The target is bacterial translation initiation factor IF-3: MKRYTINNFIRVPQVQVIGNKGENLGVLETPVALSKAKEEGLDLILVAEKATPPVAKIIDFKKFLYDEKHKESKGKSKGGGELKEFKLSPRIGEGDIAFRIKRAREFVLEDKNKVKFTVQFKGREVTYPDFGKQKLERVIAELIDITDIDEELKLKGNQMTLTLRPKK

The starting binder is a 74-residue miniprotein: SEDEEEDEELLEDLAYLMNMRNFFEEELEEAEAAGGDEDEGGEWTEEDLEWMIEMLEMMIAQAIEMLAERAAAQ

The predicted pose of the binder on its target:
């Protein structure tokens, strides 16, 4: 598990600073970078310790931790690669699911978006997970030509989810 | 002195980390009391909260080591 150094625990004399909105603020003396973070009510976090100079980010620390936890799910990607979520009923009809798959195909091909399908079970529906599984297996089969599995089909609580990413 | 001011700033940041850990520990206790429902409208799942607490504990341990090294060097 990677550790992070924040604020006054940062011991390097200079840092390359990335602002809260991803802007490059250039190389700053560490005390100057810390003052800038404090003025914004944010934290200074050392994110690339091995760089020359090390890279630090001005960001809310709670948000930073959340973002780091979800990196393996391949969350945000700049310039594209948004995540489009499609929520389904396990009882979704044939025409409706076909329309959702067509929309997902458009998002993948035209915008290079990741697509996430979530089957939400309610009430007694949680006793019949196979209906949701069948729908998501169809989604995989119909999109396999243009996607790779980013997150495998899994049932967690009352939701069954699948995430697909564009090939290449 | 400069050392005393720097140590005070480091102690304030240590307290910040400890307070944040306590916040997530309280959130985890609430999530566990609710029966482990990951969709109860919170921003963080039990898995997220456990991860954040573990991360914060590592950072706190590192901060304590740095403060101890400074004390030994004086």
């Amino acid at each position: 598990m990677k550790r992070y150094t924040i604020n006054n625990f940062i011991r390097v004399p200079q840092v390359q600073v990335i602002g809260n909105k991803g802007e490059n603020l250039g190389v700053l003396e560490t005390p100057v970078a810390l003052s800038k973070a404090k003025e914004e009510g944010l934290d200074l976090i050392l994110v690339a310790e091995k760089a020359t100079p090390p890279v630090a980010k001005i960001i809310d620390f709670k948000k930073f931790l959340y973002d780091e936890k979800h990196k393996e799910s391949k969350g945000k990607s700049k310039g594209g690669g948004e995540l489009k979520e499609f929520k389904l009923s396990p009882r979704i009809g044939e025409g409706d699911i076909a329309f959702r798959i067509k929309r997902a195909r458009e998002f993948v091909l035209e915008d290079k978006n990741k697509v996430k399908f979530t089957v939400q079970f309610k009430g007694r529906e949680v006793t019949y997970p196979d209906f949701g599984k069948q729908k998501l297996e169809r989604v995989i089969a119909e999109l396999i030509d243009i996607t790779d599995i980013d997150e495998e089909l899994k049932l967690k609580g009352n939701q069954m989810t699948l995430t697909l990413r564009p090939k290449k | 002195s400069e050392d005393e001011e720097e140590d005070e700033e480091l102690l304030e940041d240590l307290a910040y980390l400890m307070n944040m850990r306590n916040f997530f520990e309280e959130e985890l206790e609430e999530a566990e009391a609710a029966g482990g429902d990951e969709d109860e409208g919170g921003e963080w799942t039990e898995e997220d909260l456990e991860w954040m607490i573990e991360m914060l504990e590592m950072m706190i341990a590192q901060a304590i080591e740095m403060l101890a090294e400074r004390a030994a060097a004086q």

The site combines the target's N-terminal loop (Met1 to Arg11), its strand residue Asp43 and a helix face running from Phe61 to Glu72. The binder covers it with two helices and their connecting loop. All structures and outcomes here are computed predictions, untested by experiment. Each mutant is made from and compared with the current lead, initially the starting binder.

Do M20G, E43R and D48H help or hurt? They are predicted to hurt. In the lead, Met20 on helix 1 rests against target Phe61 and Lys62, loop residue Glu43 grazes target Tyr66, and Asp48 on helix 2 forms a salt bridge with target Lys69. The mutant cannot be placed reliably, so lost packing, a glycine-loosened helix and a broken charge pair are only possible causes.

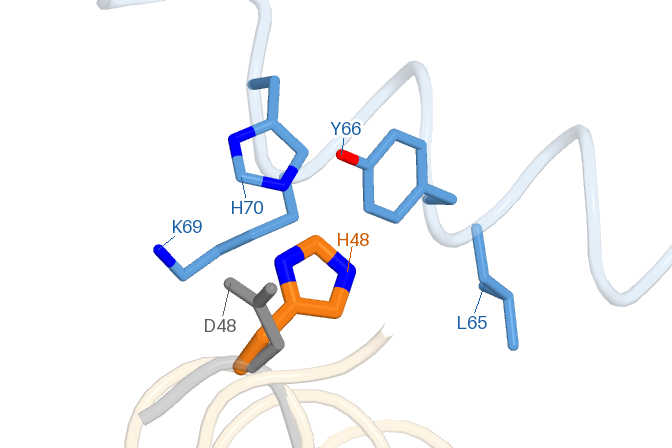
D48H near target Leu65, Tyr66, Lys69 and His70, with the old side chain gray, the new one orange and target residues blue. These views use one predicted model apiece and draw its polar contacts as dashes; some don't hold up in repeat predictions, and the text doesn't count them.

Could E38Q, D48F and M55D boost affinity? No, predicted binding falls sharply. The binder's loop residue Glu38 has no steady partner, but phenylalanine at 48 cannot pair with target Lys69, and Met55 on helix 2 lies against target Met1, Lys2 and Tyr4. Putting a charge into that packed position may be especially costly, although no dependable pose confirms it.

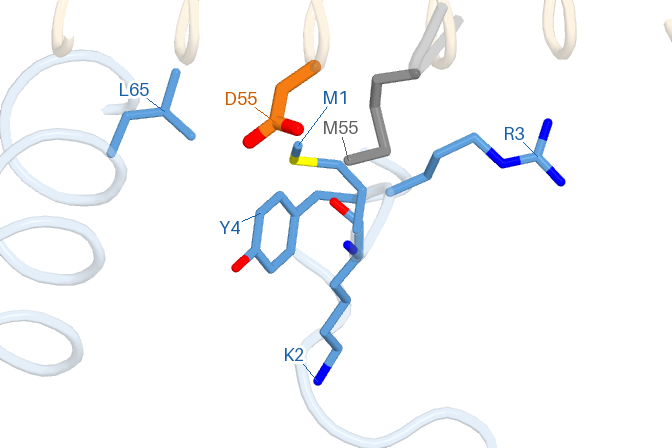
M55D beside target Met1, Lys2, Tyr4 and Leu65.

Gain, loss or no change from D48E? Essentially no change is predicted, so it is not kept. The pose shifts, and the longer acid trades the salt bridge with target Lys69 for packing against target Tyr66 and a hydrogen bond to His70. The exchange appears roughly even.

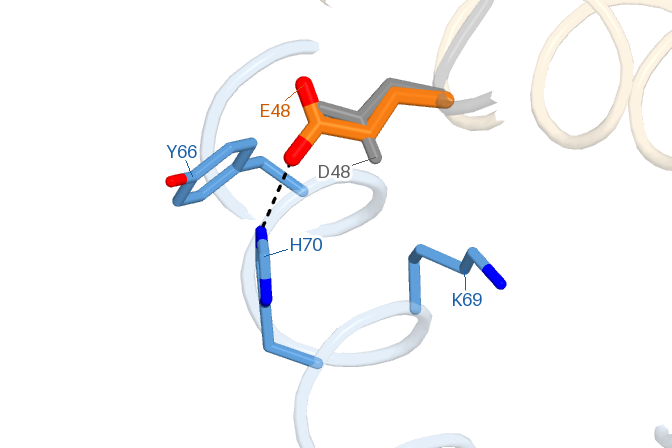
D48E with target Tyr66, Lys69 and His70.

Does E54N help or hurt? Neither, by prediction, and the lead stays. Glutamate and asparagine at this helix 2 position both lean on target Met1, suggesting that the contact needs no negative charge.

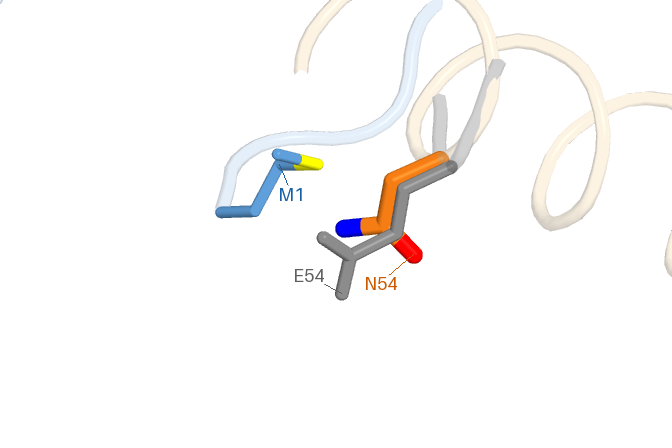
E54N next to target Met1.

Could D13E, E54A and Q62R strengthen binding? No, they are expected to weaken it. Asp13 on helix 1 hydrogen-bonds to the backbone and side chain of target Asn8 and sits against Phe9, a geometry that a longer acid may spoil. On helix 2, Glu54 touches target Met1, while Gln62 skims target Arg3, Tyr4 and Thr5, where arginine could meet repulsion. The mutant's placement is uncertain, and no cause is isolated.

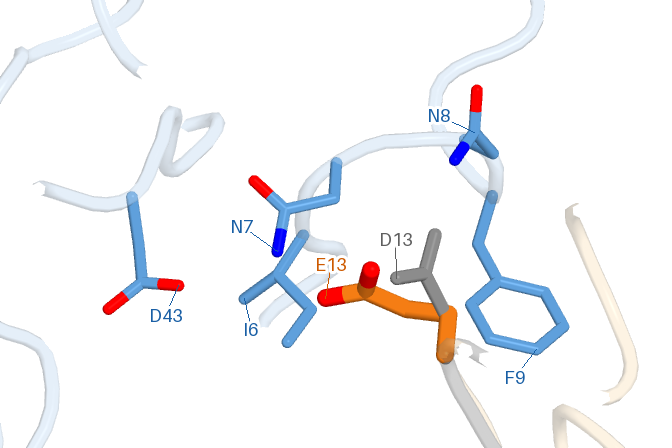
D13E near target Ile6, Asn8, Phe9 and Asp43.

Is E38L a gain, a loss or no change? No real change is predicted, and it is set aside. Neither side chain makes lasting contact with the target from this loop position, which probably explains the indifference.

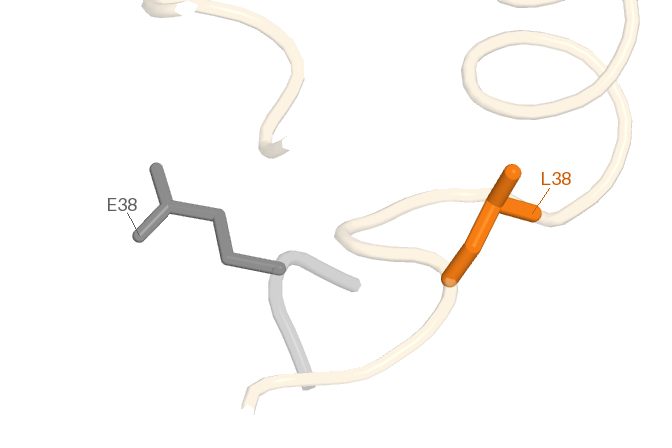
E38L, with no target residue close enough to draw.

Does Y16R help or hurt? It hurts predicted binding. Tyr16 on helix 1 lies against target Ile6 and Asp43 and hydrogen-bonds to the latter. Arginine could in principle pair with that acid, yet no reliable pose emerges, suggesting that the ring's shape and nonpolar surface matter.

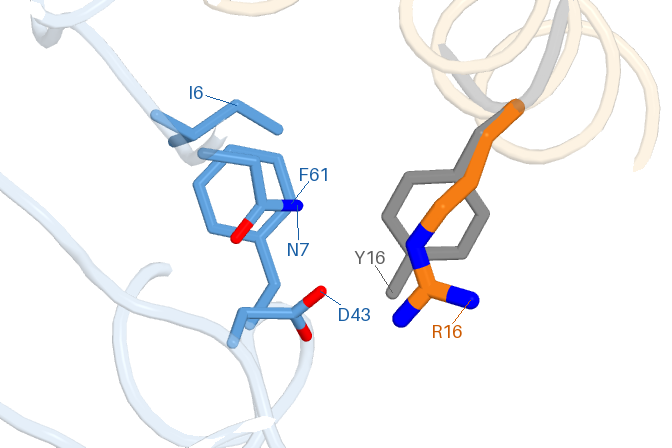
Y16R among target Ile6, Asn7, Asp43 and Phe61.

Could E6K, F23L and M52Q raise affinity? No, the computed affinity drops. On helix 1, Glu6 pairs with target Arg11 and Phe23 covers target Lys62; on helix 2, Met52 nestles against target Leu65 and Tyr66. Charge reversal, a lost ring or added polarity could each contribute, but the new contacts are unresolved.

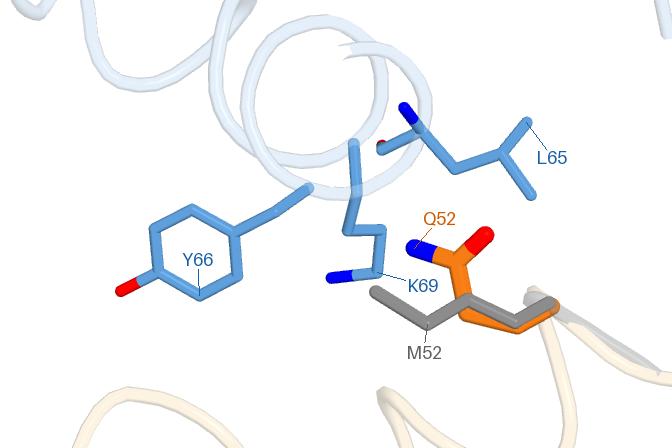
M52Q facing target Leu65, Tyr66 and Lys69.

Gain, loss or no change from D13E, E47K and M55Q? A predicted loss, with no trustworthy pose. Glu47 on helix 2 forms a salt bridge with target Lys69, which lysine would tend to repel. The other substitutions may disturb the hydrogen bonds to target Asn8 and the packing around target Met1 and Tyr4.

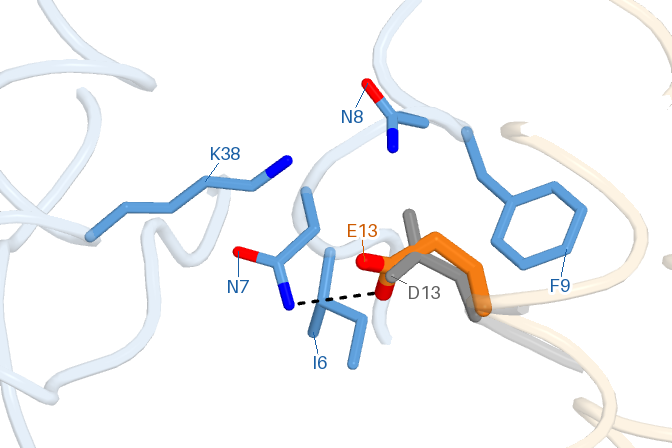
D13E with target Ile6, Asn8, Phe9 and Lys38.

Do D13E, Q62E and A63I help or hurt? They hurt badly in the prediction. Binder Asp13 and Ala63, on different helices, both touch target Phe9, so enlarging both may crowd that ring. Glutamate at 62 might attract nearby target Arg3, but any benefit is outweighed. Without a reliable pose, the blame cannot be divided.

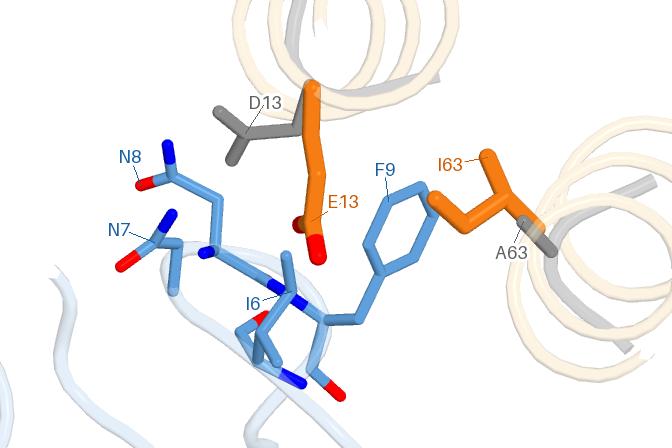
D13E and A63I around target Ile6, Asn7, Asn8 and Phe9.

Could D48N, W51F and M66D tighten binding? No, modelled binding weakens. Along helix 2, Asp48 pairs with target Lys69, Trp51 spans target Met1, Leu65, Glu68 and Lys69, and Met66 meets target Phe9 and Arg11. The mutant's pose is unclear; neutralizing the salt bridge, shrinking the ring or placing an acid beside Phe9 could be responsible.

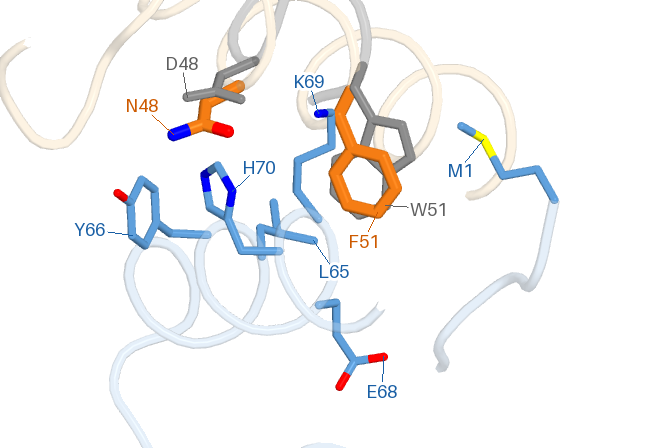
W51F and D48N near target Met1, Leu65, Glu68 and Lys69.

Do L10A, L14V and E43S bring a gain, a loss or no change? A loss is predicted. Leu10 on helix 1 presses against target Asn8 and Phe9, whereas binder Leu14 and Glu43 only brush target Phe9 and Tyr66, respectively. Trimming the leucines plausibly uncovers Phe9, though the mutant has no well-defined placement.

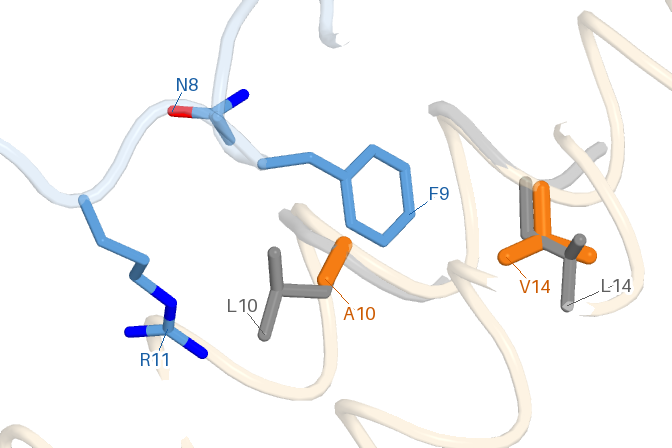
L10A and L14V beside target Asn8, Phe9 and Arg11.

Do M20T, F24L and L56A help or hurt? They help greatly in the prediction, and this mutant becomes the current lead. On helix 1, Thr20 keeps methionine's contacts with target Phe61 and Lys62, while Leu24 only grazes target Lys62 and Leu65, where phenylalanine rested on Lys62. On helix 2, Ala56 gives up leucine's packing against target Phe61 and Leu65.

Elsewhere, binder Tyr16 now reaches target Phe61, binder Trp44 reaches target Lys62, and binder Leu67 reaches target Phe9. Smaller side chains may let the whole binder settle more snugly, but no single substitution can take the credit.

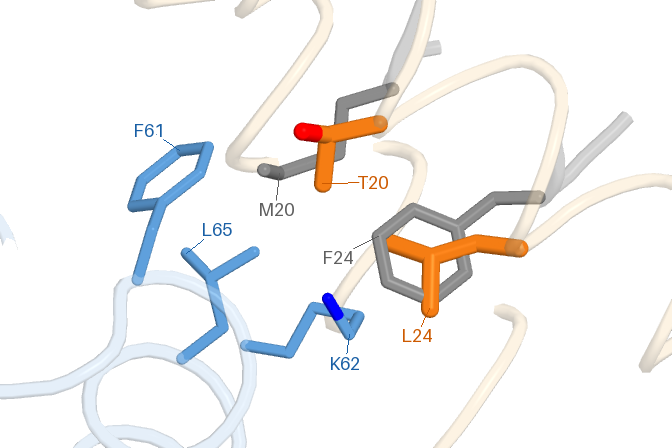
M20T and F24L against target Phe61, Lys62 and Leu65.

Could W51F alone boost affinity? Yes, predicted binding improves, and the substitution joins the current lead. Phe51 retains target Met1, Glu68 and Lys69 but releases Leu65. Binder Met52 gains target Lys62, binder Met55 gains target Glu68, and binder Glu65 forms a salt bridge with target Arg3, although binder Tyr16 leaves target Ile6. The smaller ring may allow better seating. Its earlier setback could reflect the accompanying D48N and M66D, or the different lead.

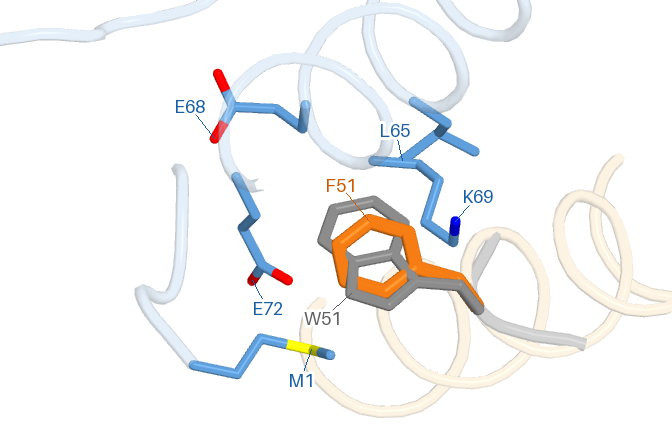
W51F among target Met1, Leu65, Glu68, Lys69 and Glu72.

Gain, loss or no change from M52Y, E54K and M55A? A large predicted loss. In the lead, Met52 fits against target Lys62, Leu65 and Tyr66, Glu54 touches target Met1, and Met55 links target Met1 and Tyr4 with Leu65 and Glu68. A rigid tyrosine may clash and alanine may leave a hollow. With no dependable pose, lysine's part also stays open.

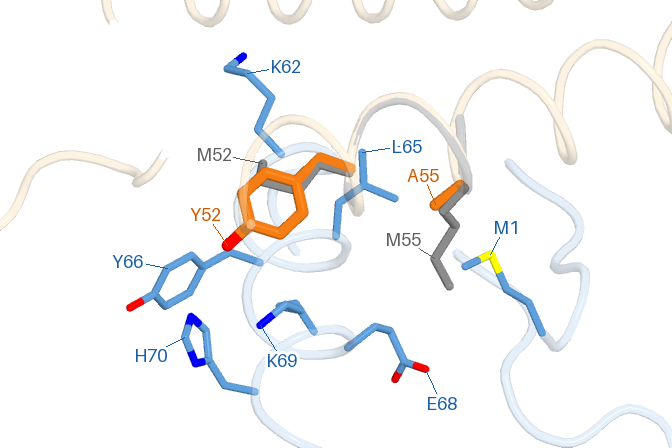
M52Y and M55A near target Met1, Lys62, Leu65, Tyr66 and Glu68.

Do L17M, E47D and D48E help or hurt? Neither; predicted binding stays about level, and they are not kept. Met17 on helix 1 adds target Phe9 to leucine's contacts with Ile6 and Phe61. Binder Asp47 keeps the salt bridge to target Lys69 but not the packing, while binder Glu48 loses its bridge and stays with target Tyr66 and His70. Binder Met58 and Met59 slip off target Arg3 and Ile6, respectively, so gains and losses seem to cancel.

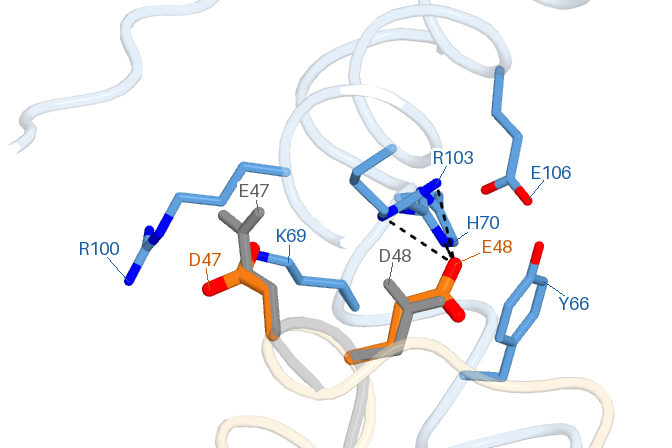
D48E and E47D with target Tyr66, Lys69, His70, Arg100, Arg103 and Glu106.

The best design carries M20T, F24L, W51F and L56A, and is predicted to bind far better than the start, with a confidently modelled interface: SEDEEEDEELLEDLAYLMNTRNFLEEELEEAEAAGGDEDEGGEWTEEDLEFMIEMAEMMIAQAIEMLAERAAAQ

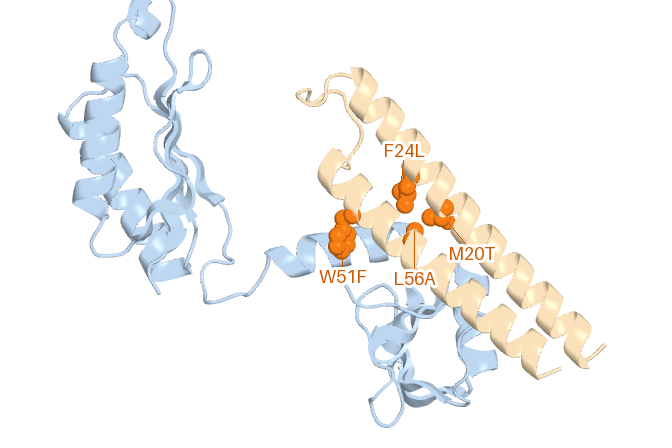
The final complex, with the target pale blue, the binder pale orange and side chains that differ from the start as orange spheres.

The predictions favor nonpolar cover across both the target's loop and its helix. Binder Leu10, Ala63, Met66 and Leu67 surround target Phe9; binder Leu17 and Met59 meet target Ile6 and Phe61; and flexible methionines at binder positions 52 and 55 cover target Leu65. Polar anchors complete the fit: Asp13 for target Asn8, Tyr16 for target Asp43, acids at 47 and 48 for target Lys69 and His70, and Glu65 for target Arg3.

Moderate size is also favored, with phenylalanine at binder position 51 and the smaller Thr20, Leu24 and Ala56 as a set, while positions 38 and 54 tolerate the single changes tried. The predictions argue against arginine at 16. More tentatively, because these changes appear only in combinations, they discourage lengthening Asp13, trimming Leu10, enlarging Ala63, removing the acids at 47 or 48, and replacing Met52, Met55 or Met66 with polar or much smaller side chains.